A tyrosine on an exposed strand marked the binding site on the target, the PINc nucleotide binding protein of Thermogladius calderae. The starting minibinder paired a strand with this one and met the tyrosine through both backbone and side chains. All structures and binding effects described here were computed, not measured.

Target sequence: MLPSYRFDFYTTSICVGEVKDQENREALLKAVDLGLVKVVEPGSEYLRKATDAARIVGELSKVSEADLSVIALALKLSQETRVVVLTDDYSVQNVLYQLGIGFKPVRTSGIKSAFKYREYCPTCGYVPGRPGEKVCPVCGSPIVRVRVS

Starting binder: KKKKKKKEEEEEEFIERLIDEAIEIAQEFKDLFEKLGLFFGGNFFMNVEITLPNGITVRLLFYYSKKGKKKFIFVIYFKLTEEERRRRRRLLQ

## Trial 1: positions 30, 67 and 78

The binder changes were K to N at position 30, K to M at 67 and F to L at 78. Helical K30 had no steady contact, loop residue K67 grazed target E18 and S64, and F78 lay against target R82, pairing with its backbone. One would expect this variant to bind more weakly than the starting design. It had no reliable placement, and no single change could be blamed.

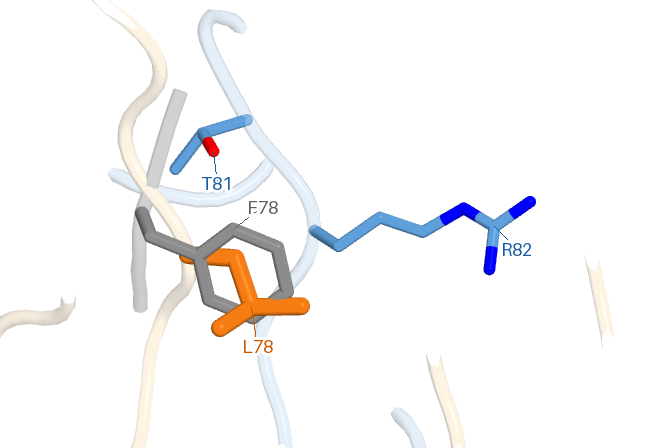
F to L at position 78 near target T81 and R82, with the old side chain gray, the new one orange and target residues blue. Dashes in these pictures mark polar contacts in a single prediction; the text counts only contacts that most of the models share.

## Trial 2: positions 40, 63 and 77

This trial combined F to M at position 40, Y to E at 63 and Y to L at 77. F40 had touched target L28; Y63 had covered target A66 and V70 and hydrogen-bonded to D67; Y77 had met target L77, T81 and V83. Put simply, the variant was predicted to stick far less tightly. Its position was uncertain. Losing aromatic surface, or placing an acid near D67, may have contributed.

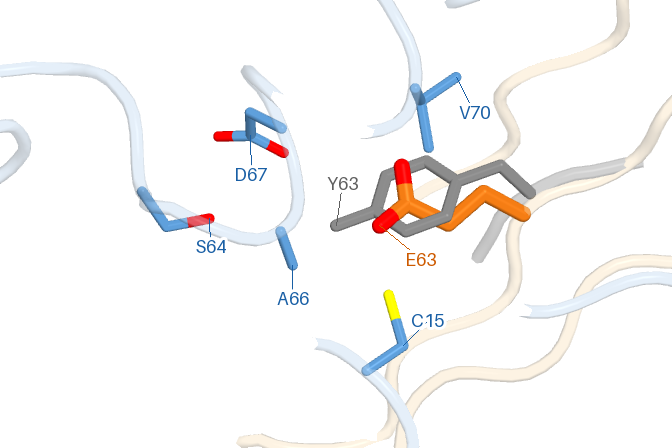
Y to E at position 63 near target A66, D67 and V70.

## Trial 3: positions 19, 48 and 51

The changes were I to Y at position 19, V to W at 48 and T to E at 51. Helical I19 had touched target V84, while first-strand V48 met target F7 and T51 paired with target S4. The predicted outcome was a large loss of affinity. No dependable complex emerged, possibly because the larger side chains crowded the interface.

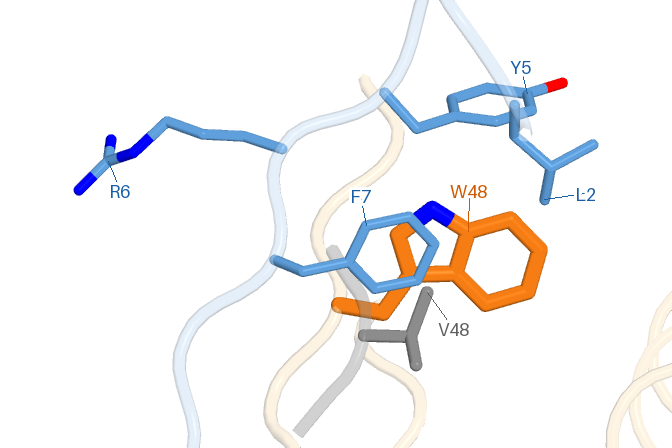
V to W at position 48 near target Y5, R6 and F7.

## Trial 4: position 61

L to W at position 61 replaced a second-strand residue resting against target Y10 and L73. The change probably impaired binding, according to the model. The binder could not be placed reliably, suggesting too little room for tryptophan.

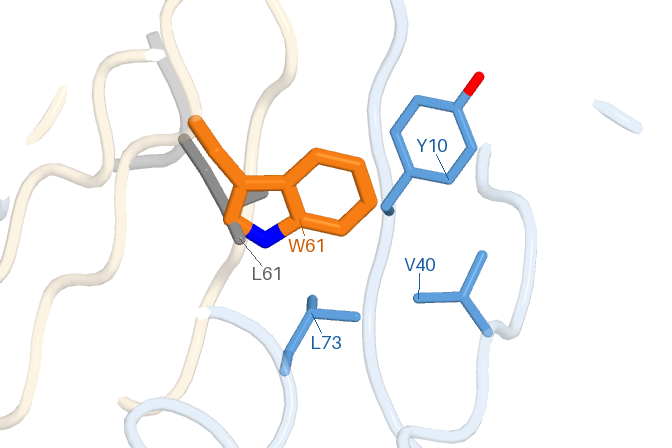
L to W at position 61 near target Y10, V40 and L73.

## Trial 5: position 41

G to K at position 41 altered a loop residue without steady target contact. This was likely an improvement in predicted binding, and it became the running best. K41 only brushed target N24, while binder K79 gained contact with target T81. Replacing flexible glycine may have steadied the loop.

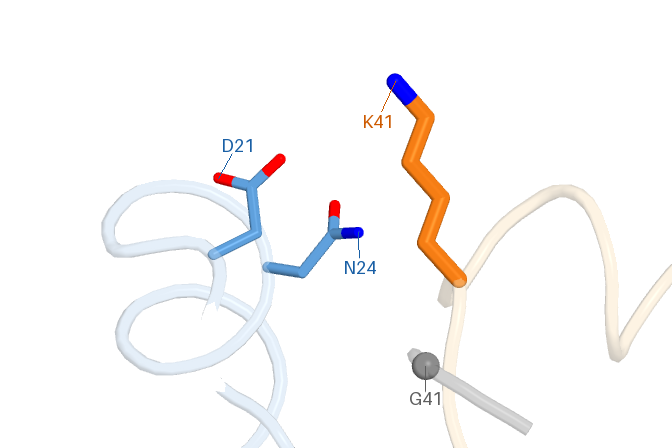
G to K at position 41 near target D21 and N24.

## Trial 6: positions 19, 29 and 65

This trial made I to M at position 19, F to Y at 29 and S to A at 65. I19 had touched target V84, helical F29 had met target Y5 and F7, and second-strand S65 had no steady partner. One would expect much weaker binding than with the running best. No clear arrangement emerged; burying tyrosine's hydroxyl was one possible cost.

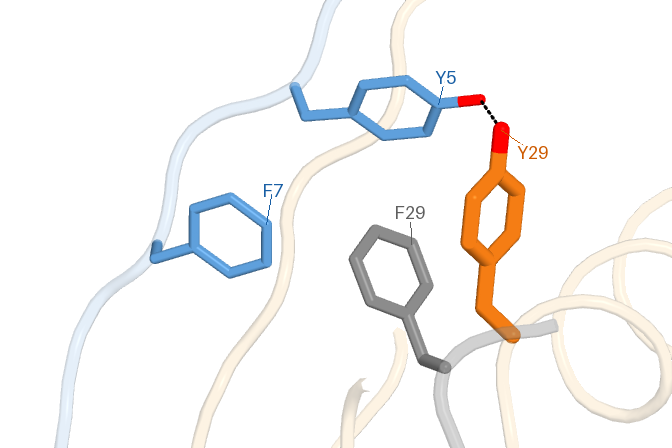
F to Y at position 29 near target Y5 and F7.

## Trial 7: position 45

F to L at position 45 shortened a first-strand residue that paired with target Y10 and also touched T11, T12, C15 and L73. Put simply, the modelled binder stuck far less tightly. Its placement became uncertain, perhaps because leucine left this pocket underfilled in this design.

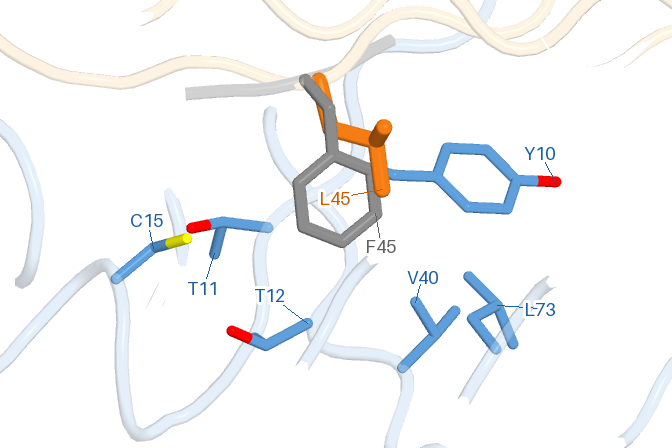
F to L at position 45 near target Y10, T11, T12, C15 and L73.

## Trial 8: positions 45, 51 and 75

F to L at position 45 was combined with T to I at 51 and V to I at 75. F45 had occupied the pocket beside target Y10, T51 had paired with target S4, and third-strand V75 had touched target A74 and V85. The predicted outcome was a gain of affinity, and all three changes were carried forward.

Both backbone pairings survived, but L45 reached only Y10 and T11, and I75 only A74. These contacts did not explain the gain. Given trial 7, one or both isoleucines apparently made leucine acceptable, perhaps by stabilizing the sheet.

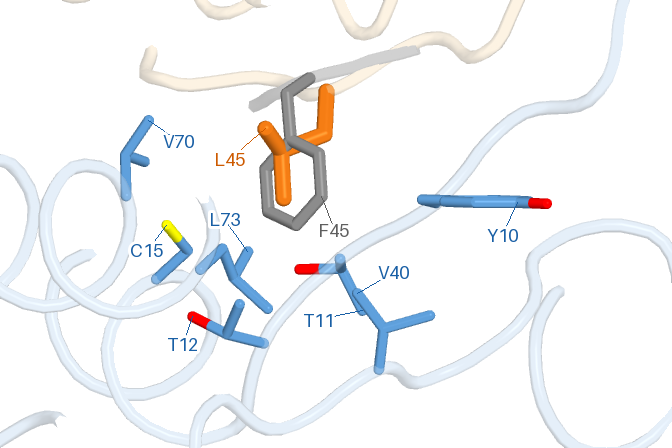
F to L at position 45 near target Y10, T11, C15 and V70.

## Trial 9: position 17

R to E at position 17 reversed a charge on the helix, at a site with no steady target contact. It probably improved modelled binding and was kept. E17 also touched nothing, although binder I19 gained target R82 and binder E49 lost its packing against target R6. The effect was presumably indirect, possibly electrostatic.

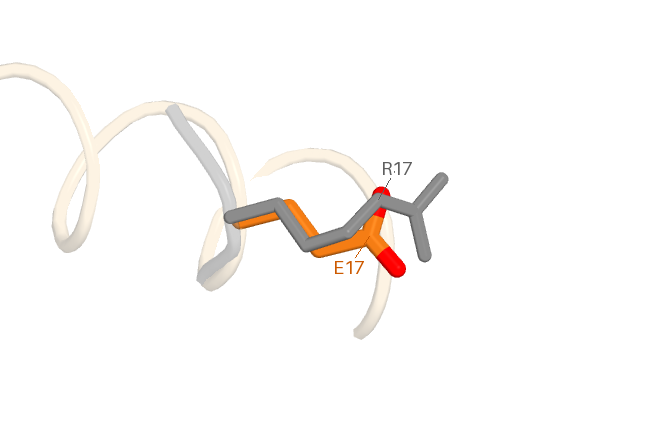
R to E at position 17, with no target residue close enough to be drawn.

## Trial 10: positions 43 and 72

The changes were N to P at position 43 and F to I at 72. Loop residue N43 had hydrogen-bonded to target E18, and the backbone of F72 to target T87. The pair was likely an improvement in computed affinity and was carried forward.

P43 nestled against target C15, E18 and A66, and I72 kept the backbone bond. Binder K71 gained target V92 but lost its salt bridge to D89, and binder F40 left target F9. Proline may have stiffened the loop, though neither change was tested alone.

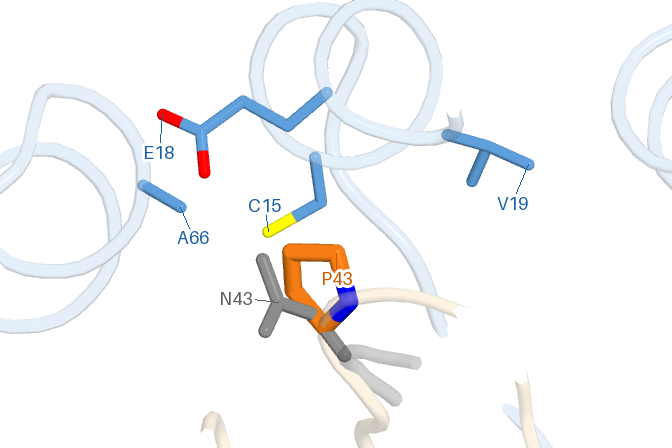
N to P at position 43 near target C15, E18 and A66.

## Trial 11: position 33

F to S at position 33 replaced a helix residue lying against target F7. One would expect weaker binding than with the running best. S33 made no steady contact, and binder F44 lost target F9. Small, polar serine probably left a gap in this aromatic cluster.

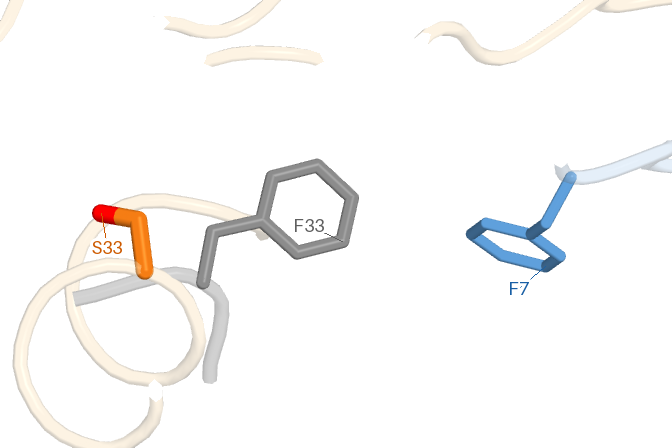
F to S at position 33 near target F7.

## Trial 12: position 77

Y to L at position 77 altered a third-strand residue touching target L77. Put simply, the variant was predicted to hold far less tightly. The leucine met target L77 and T81, binder N47 and F78 gained contacts, and binder F44 lost target F9. The contacts did not account for so large a loss, but this change may also have contributed in trial 2.

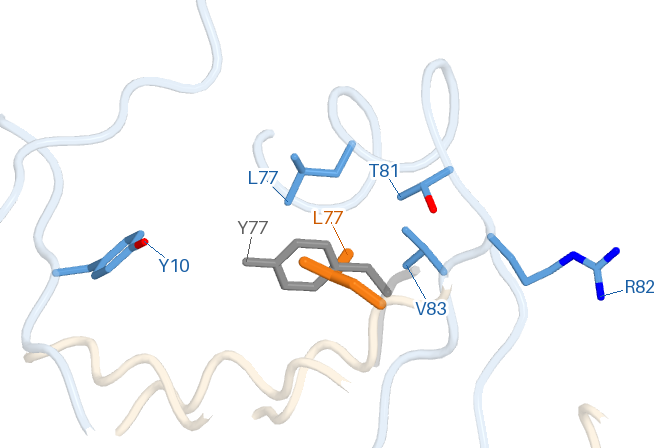
Y to L at position 77 near target L77, T81 and V83.

## Trial 13: position 27

Q to F at position 27 replaced a helix residue hydrogen-bonded to the backbone of target V106. The predicted outcome was essentially unchanged affinity, and the running best stood. F27 leaned on V106, while binder F74 lost that contact and binder K30 no longer sat near like-charged target R107. Gains and losses apparently cancelled.

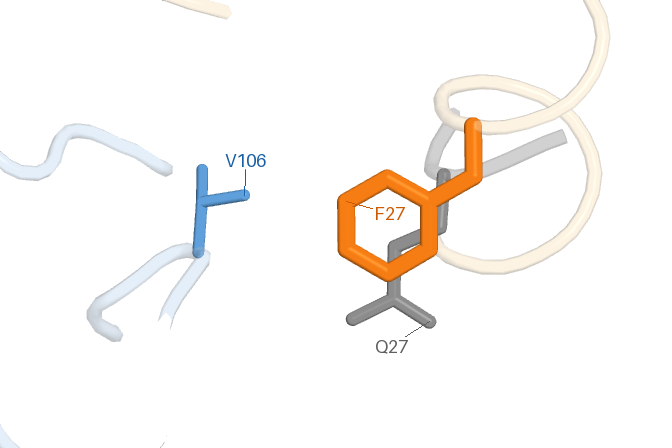
Q to F at position 27 near target V106.

## Trial 14: positions 23, 49 and 63

This trial made I to V at position 23, E to P at 49 and Y to Q at 63. Helical I23 had touched target L86, E49 had paired with target R6, and Y63 had covered target A66, D67 and V70, hydrogen-bonding to D67. Together they probably impaired binding severely in the model.

V23 still met L86, but P49 merely grazed Y5 and R6, and Q63 retained only V70. Proline lacks the backbone NH used in strand pairing, so both it and the lost tyrosine were plausible causes.

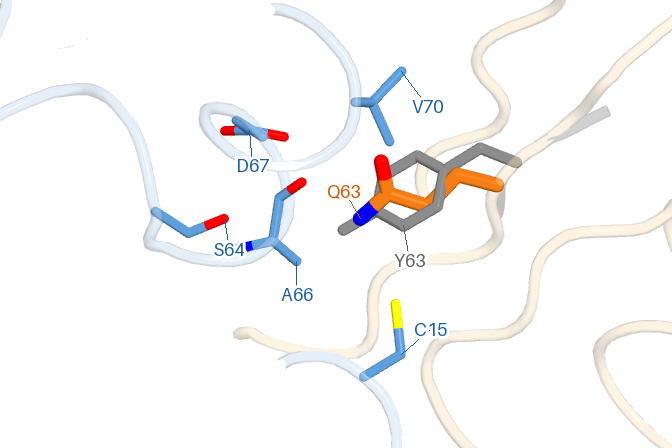
Y to Q at position 63 near target A66, D67 and V70.

## Trial 15: positions 45 and 72

L to F at position 45 and I to F at 72 restored the starting residues. L45 had touched target Y10 and T11, and I72 had bonded to target T87 through its backbone. This was likely a major setback for predicted binding.

Both kept their backbone bonds, and F45 added target T12, C15 and V70, while binder F33 lost target F7. The extra contacts evidently did not compensate; either ring may have fitted poorly among the accumulated changes.

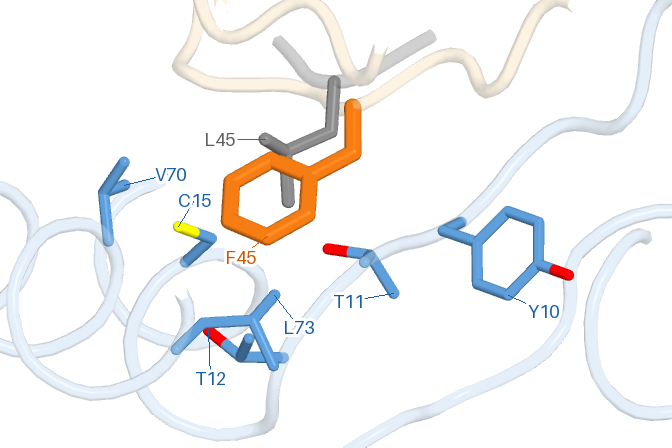
L to F at position 45 near target Y10, T11, T12, C15 and V70.

## Trial 16: position 67

K to Q at position 67 replaced a loop residue forming a salt bridge with target E18. One would expect binding about as tight as with the running best, which was retained. Q67 hydrogen-bonded to E18 and rested against it, apparently an adequate substitute.

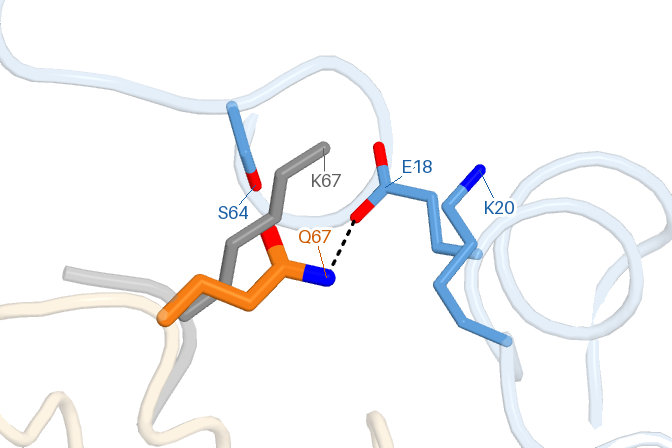
K to Q at position 67 near target E18, K20 and S64.

## The overall best design

The design from trial 10 was best, with a confidently modelled interface and far better predicted binding than the start. It carried E17, K41, P43, L45, I51, I72 and I75.

Final binder: KKKKKKKEEEEEEFIEELIDEAIEIAQEFKDLFEKLGLFFKGPFLMNVEIILPNGITVRLLFYYSKKGKKKIIFIIYFKLTEEERRRRRRLLQ

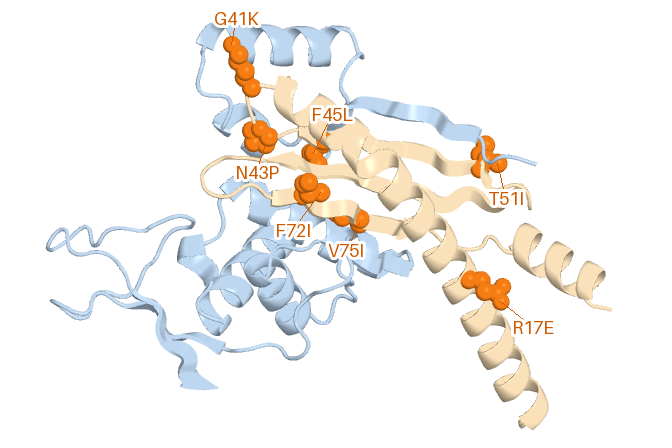
The final complex, with the target pale blue, the binder pale orange and side chains differing from the start as orange spheres.

## What the predictions favored

The predictions favored backbone pairing on both sides of the site: binder positions 45, 47, 49 and 51 with target Y10, D8, R6 and S4, and positions 74, 76 and 78 with target L86, V84 and R82. Nonpolar binder residues, including F29, F33, F44, M46 and V48, covered target Y5, F7 and F9, while acidic helix residues met target R82 and K104.

They also favored tyrosine at 77 and, less certainly, at 63, leucine at 61, lysine at 41, glutamate at 17, and proline at 43 together with isoleucine at 72. Leucine at 45 was favored only alongside the isoleucines at 51 and 75. Positions 27 and 67 tolerated substitution. The changes to avoid were tryptophan at 61, serine at 33, leucine at 77 and, probably, proline within a paired strand.